Researcher: The target is a ferredoxin from Chromatiaceae, a small iron-sulfur electron carrier.

Its sequence: MPKANITFDDIGKTVSVPAGTRVIEVSEQIGAGIMYGCREGDCGTCMMHVLEGRNNLTEPSVLEEKVLRENMANGQDRLACQAQILGDCRIKPA

The starting 63-residue minibinder: SEIRRFRRFIRRNFPGAPEAYRETHVRQLRRFLRGASRRQRRERLREMIAHFARTLAAYAANQ

Predicted starting complex, target first:
């Protein structure tokens, strides 16, 4: 299984996970603290800034893009409950 | 307010939590409360507290 490194910049932790793992799952495992309140990706609670490796995450769906706009997201932002890790990246909670 | 209560909860129960870690969770709660009724805000605060409690044990283990 291919592995990818994700860095949670706010706590200074880098973890290696199988490609395809959702960012929120890693956050739960290491206690990084990214919250997901609605579980359906429609509330924006899990919004994160992607500092490096944005192209190494899956592409946002139309729904995710709508939620990001509704939460005044910057162009570097993703929802941690939707984004899956395909390669090395660095993020922090928004 | 729910924000004041959440900050107080963290300060009381986890006085050593880094400021950035605390403020990240406060920002997340603000987003989670957006648009909620008064009853929903109380429910969402409880959910955030439960989330924080679960997460803190993992956070400490990874320090």

Where does the binder sit?

Modeller: Its second and third helices cover the target's glycine-rich loop from G31 to C38, reaching I11 and K13, G44 to M47, N71, and the C-terminal P93 and A94. All structures and effects of swaps here are computed predictions, not measurements.

Researcher: What about A to M at binder position 58? That alanine, in helix 3, only grazes target residues E28 to G31.

Modeller: The calculation has no real preference, so the parent sequence stays. Methionine grazes the same residues, apparently gaining nothing from its length.

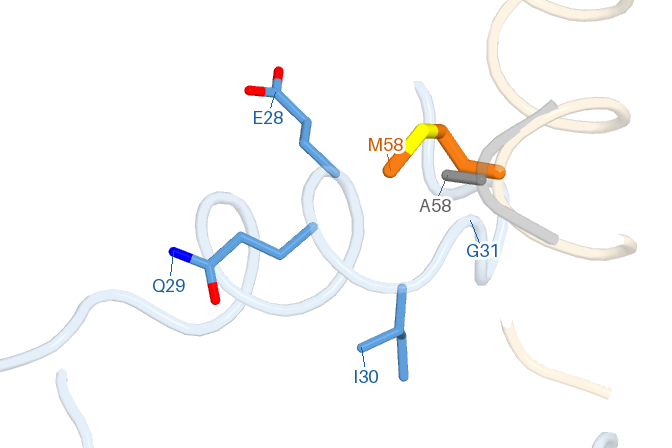
A to M at position 58 beside target E28, Q29, I30 and G31, with the old side chain gray, the new one orange and target residues blue. Only one of the repeated predictions is pictured each time, with dashes for its possible hydrogen bonds; some don't hold up in repeat predictions, and the text doesn't count them.

Researcher: And Y to I at position 59, where the tyrosine rests against target I11 and G31?

Modeller: This mutant is expected to be a much weaker binder and is dropped. It cannot be placed reliably on the target. Isoleucine is hydrophobic too, but may lack the ring's reach and flat face.

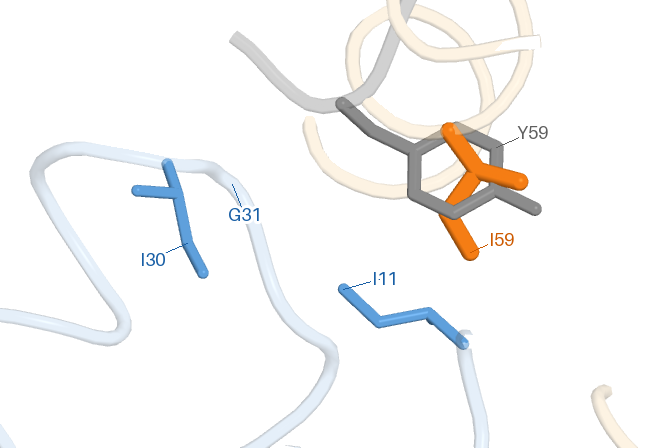
Y to I at position 59, with target I11, I30 and G31.

Researcher: Binder T55, in helix 3, lies against target G31 and G33. What does T to S do there?

Modeller: The calculation favors it, and it becomes the parent sequence. Serine only brushes target G31 to G33, while binder Y21 gains packing against G33. Losing a methyl group may let the helices settle closer to the loop.

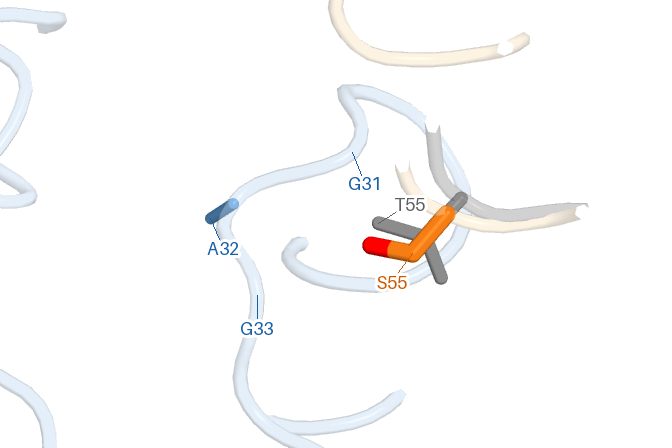
T to S at position 55, with target G31, A32 and G33.

Researcher: Back at the tyrosine covering target I11 and G31, what about Y to K at position 59?

Modeller: That is strongly disfavored, so tyrosine stays. Lysine touches target I11 and hydrogen-bonds to the backbone of D10, but loses the G31 packing. Together with the isoleucine result, this suggests the ring matters.

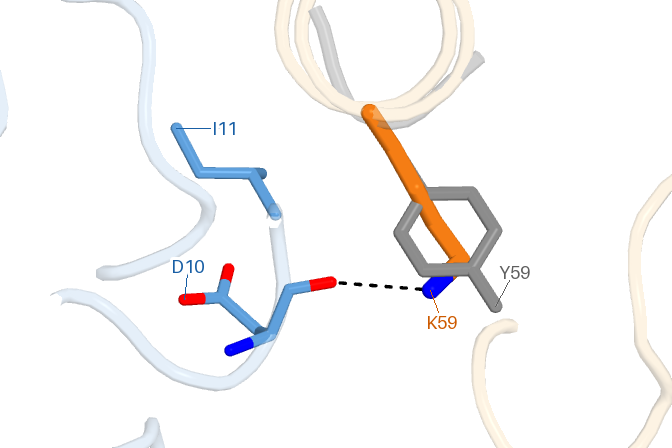
Y to K at position 59, with target D10 and I11 and the old binder laid onto the new pose.

Researcher: Binder Y21, in helix 2, hydrogen-bonds to the target's G31 backbone and leans on G33. How does Y to H fare?

Modeller: A weaker binder is expected, and the swap is discarded. Histidine hardly reaches the loop, although binder S55 gains a bond to target G31. The shorter side chain probably cannot replace tyrosine's hydroxyl.

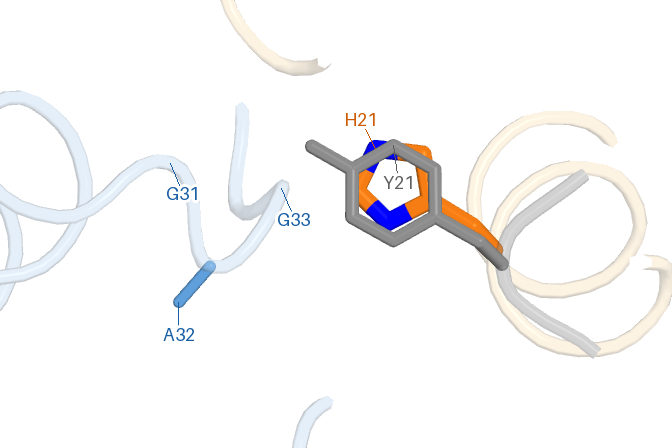
Y to H at position 21, with target G31, A32 and G33.

Researcher: Consider A to L at position 60, a helix 3 site with no lasting target contact.

Modeller: Leucine is favored by the calculation and joins S55 in the parent sequence. It makes no lasting contact either, so the interface doesn't explain the gain. It might support the binder's own fold.

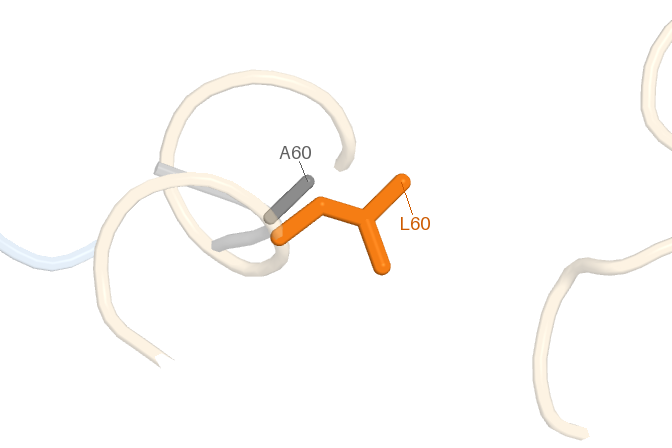
A to L at position 60, with no target residue close enough to draw.

Researcher: What of E to A at position 43? This helix 3 glutamate forms a salt bridge with target R39.

Modeller: Predicted binding is about the same, so the parent sequence stands. Alanine loses the contact, suggesting that the bridge contributes little.

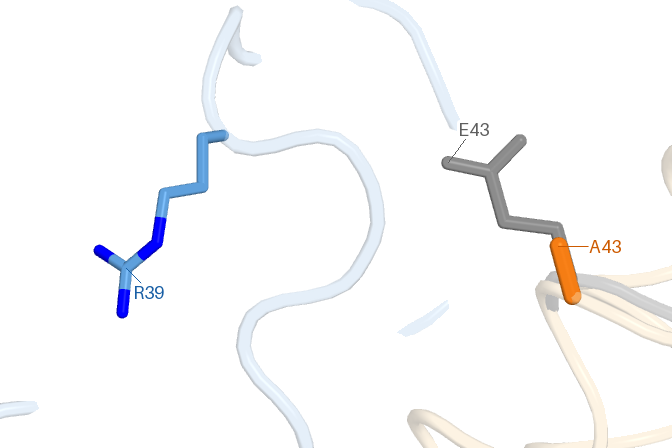
E to A at position 43, with target R39.

Researcher: In the current parent sequence, S55 hydrogen-bonds to the target's G33 backbone. What happens with S to F?

Modeller: The mutant is disfavored, and serine remains. Phenylalanine spreads over target S27, E28, G31, M35 and Y36, but the hydrogen bond goes, and binder Q28 and F32 lose packing on target I34 and M35, respectively. Its bulk may unsettle the neighboring contacts.

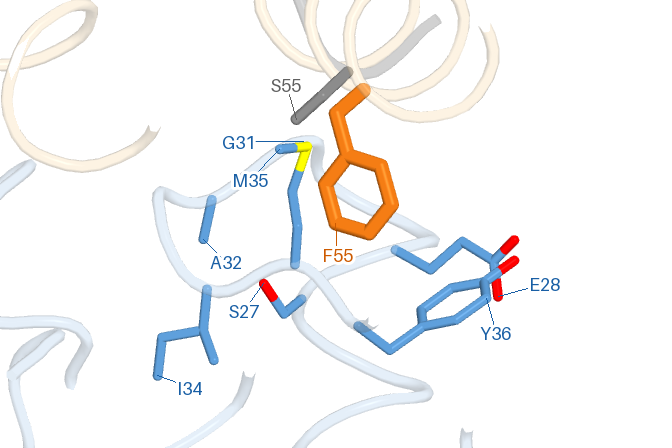
S to F at position 55, with target S27, E28, G31, A32, I34, M35 and Y36.

Researcher: And A to D at position 58, the alanine skimming target E28 to G31?

Modeller: It is expected to be a far weaker binder and is set aside. No dependable binding arrangement emerges. Since methionine is tolerated, the likelier problem is negative charge near target E28 and backbone carbonyls, or aspartate's poor fit in helices.

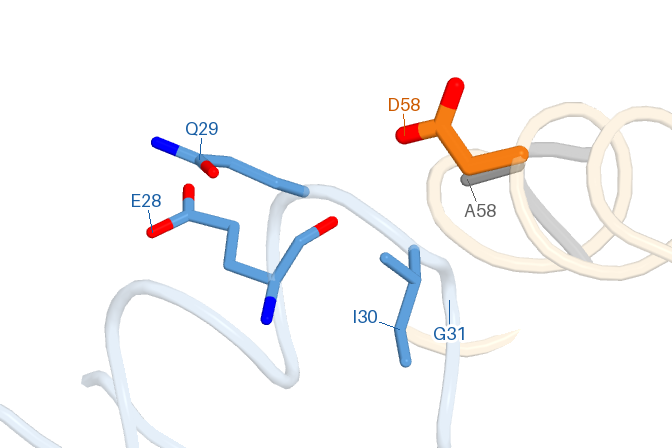
A to D at position 58, with target E28, Q29, I30 and G31.

Researcher: How about E to Q at position 43, the glutamate paired with target R39?

Modeller: The calculation is indifferent, and glutamate stays. The bridge disappears, as does binder N62's packing on target I30. As with alanine, the charge pair looks dispensable.

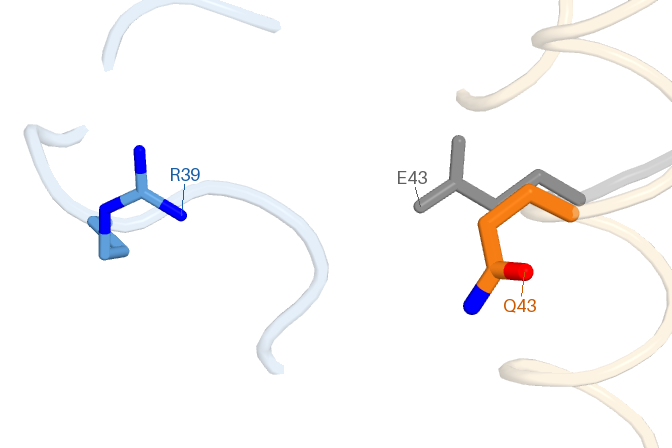
E to Q at position 43, with target R39.

Researcher: Binder T24, in helix 2, sits against target P93. What does T to V give?

Modeller: This mutant is expected to be a stronger binder, so V24 is carried forward with S55 and L60. Valine keeps the P93 contact, and binder R31 gains packing on target G44. Exchanging a hydroxyl for a methyl preserves the branched shape and probably suits proline's nonpolar ring better.

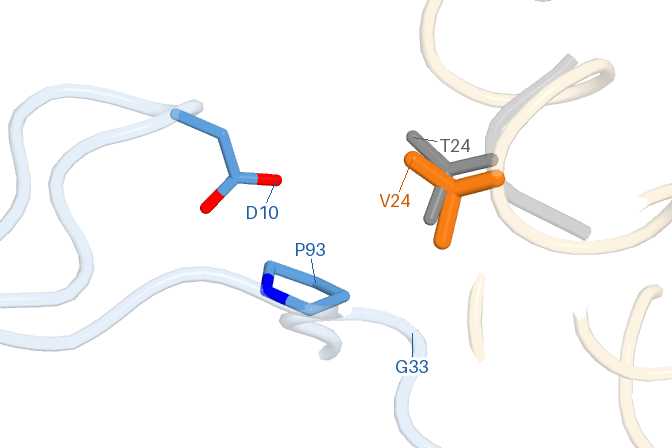
T to V at position 24, with target D10, G33 and P93.

Researcher: What about N to E at position 62? Near the end of helix 3, this asparagine touches target I30, and its backbone hydrogen-bonds to target K13.

Modeller: The calculation strongly disfavors it, so asparagine is kept. The mutant's placement is uncertain, and the old contacts don't explain why, since glutamate could in principle pair with K13. Added negative charge may suit this acidic target poorly.

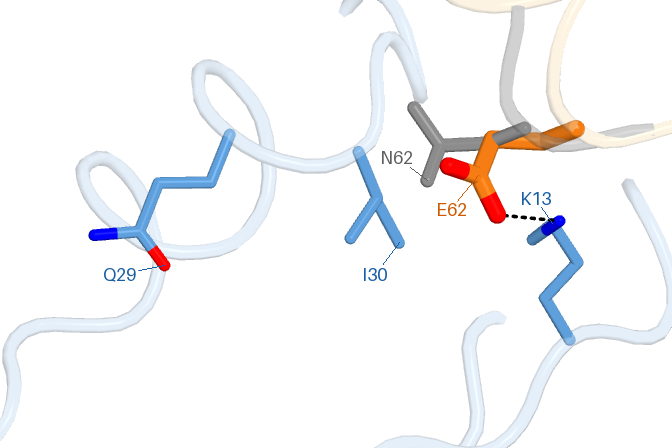
N to E at position 62, with target K13, Q29 and I30.

Researcher: And I to K at position 49, in helix 3, where isoleucine has no persistent target contact?

Modeller: It is neither favored nor disfavored, leaving the parent sequence unchanged. Lysine doesn't engage the target either, which may be why such different chemistry is tolerated.

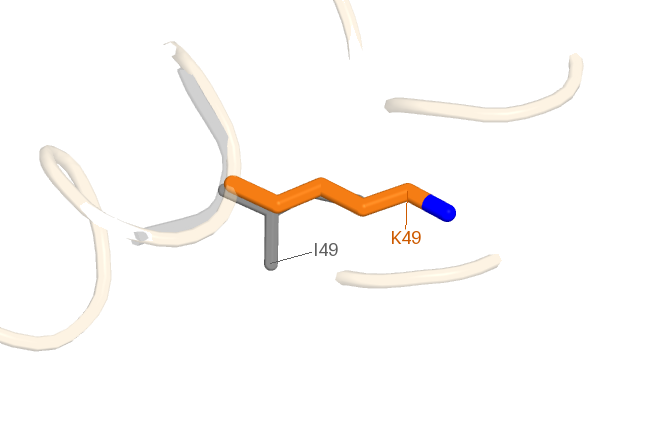
I to K at position 49, with no target residue near enough to show.

Researcher: Binder R27, in helix 2, lies along target A94 and hydrogen-bonds to its backbone. What follows from R to V?

Modeller: A much weaker binder is predicted, and arginine stays. Valine scarcely reaches A94, and binder R31 loses its packing on target G44. Arginine's length and positive charge probably suit the carboxylate end of the target chain.

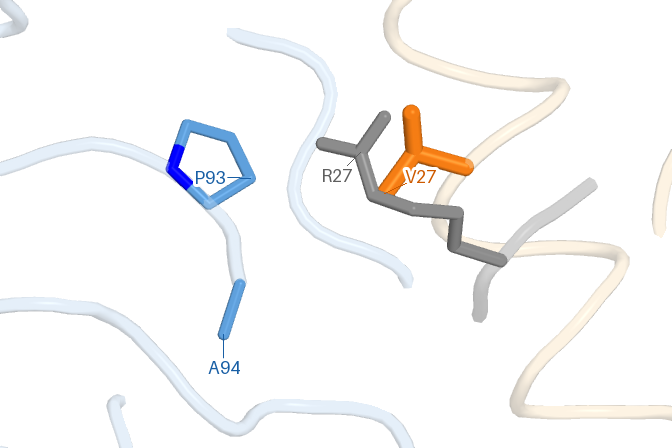
R to V at position 27, with target P93 and A94.

Researcher: What about S to N at position 55, the serine bonded to the target's G33 backbone?

Modeller: Asparagine is heavily disfavored and not adopted. The mutant finds no convincing position on the target. Serine is preferred to all three larger residues, suggesting tight space, though size alone can't explain why asparagine fares so badly beside phenylalanine.

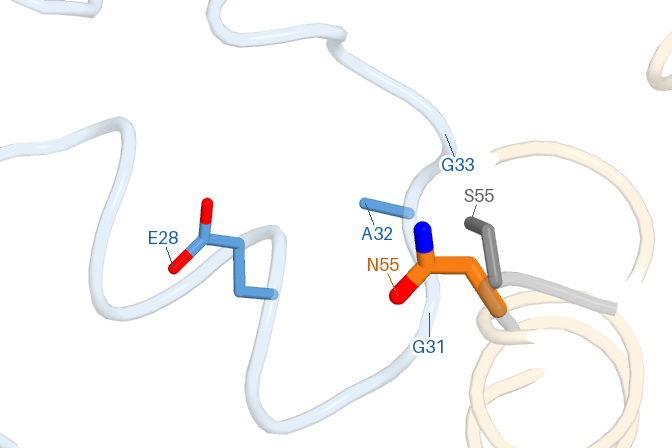
S to N at position 55, laid onto the earlier design's pose, with target E28, G31, A32 and G33.

Researcher: Binder F32, in helix 2, nestles against target M35, G37 and T45. How does F to Q fare?

Modeller: The mutant is expected to be a far weaker binder, so phenylalanine remains. The modelled complex is too uncertain to read contacts from. A flexible polar amide is probably a poor substitute for a broad nonpolar ring against methionine and glycine.

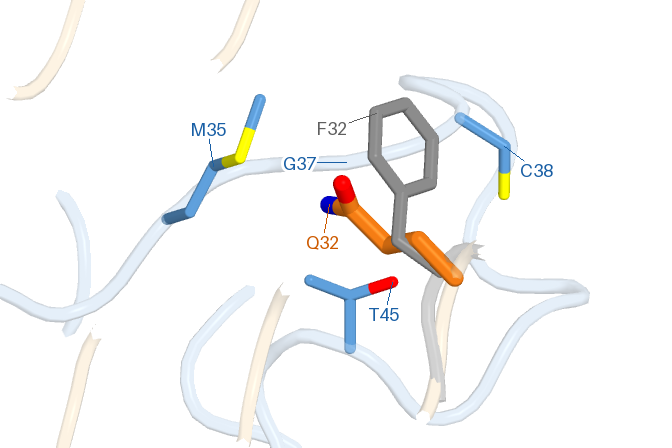
F to Q at position 32, laid onto the earlier design's pose, with target M35, G37, C38 and T45.

Researcher: And Q to F at position 28? This helix 2 glutamine hydrogen-bonds to the target backbone at G33 and M35, and touches I34.

Modeller: The calculation disfavors it by a wide margin, and glutamine is retained. No trustworthy arrangement is predicted. Glutamine's amide can both donate and accept hydrogen bonds, whereas phenylalanine would likely crowd the loop and leave its backbone unpaired.

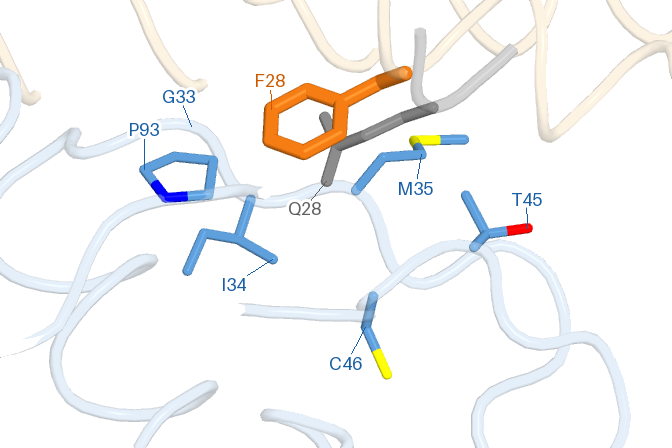
Q to F at position 28, with target G33, I34, M35, T45, C46 and P93.

Researcher: Which design comes out best overall?

Modeller: The one combining T to S at position 55, A to L at position 60 and T to V at position 24. It is expected to be a much stronger binder than the start, and its interface is predicted with confidence.

Its sequence: SEIRRFRRFIRRNFPGAPEAYREVHVRQLRRFLRGASRRQRRERLREMIAHFARSLAAYLANQ

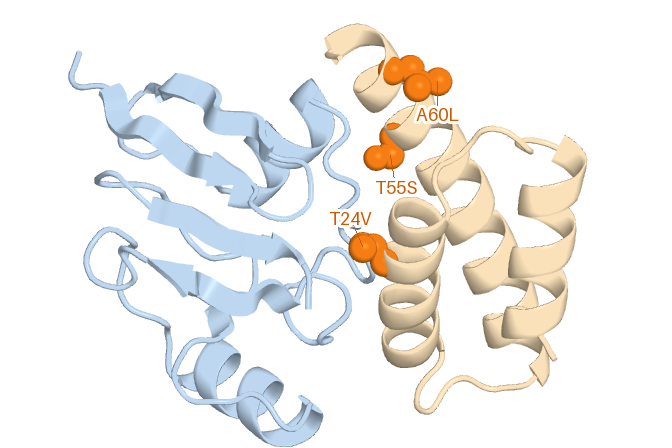
The whole final complex, with the target pale blue, the binder pale orange and the side chains that differ from the start as orange spheres.

Researcher: So what does this target want from a binder?

Modeller: The predictions favor side chains that hydrogen-bond to its exposed backbone: the binder's long Y21, amide-bearing Q28 and small S55 along the glycine-rich loop, and positive R27 at the target's C-terminus. Binder H25, R31 and H51 also bond to target backbone, though no swap tests them.

Around those bonds, the calculation favors aromatic rings at binder positions 32 and 59, and a compact nonpolar valine at 24. Leucine at 60 helps for unclear reasons, while positions 43 and 49 tolerate the swaps tried. It disfavors shortening Y21 or R27, enlarging S55, putting a nonpolar ring at 28, and placing acidic residues at 58 or 62.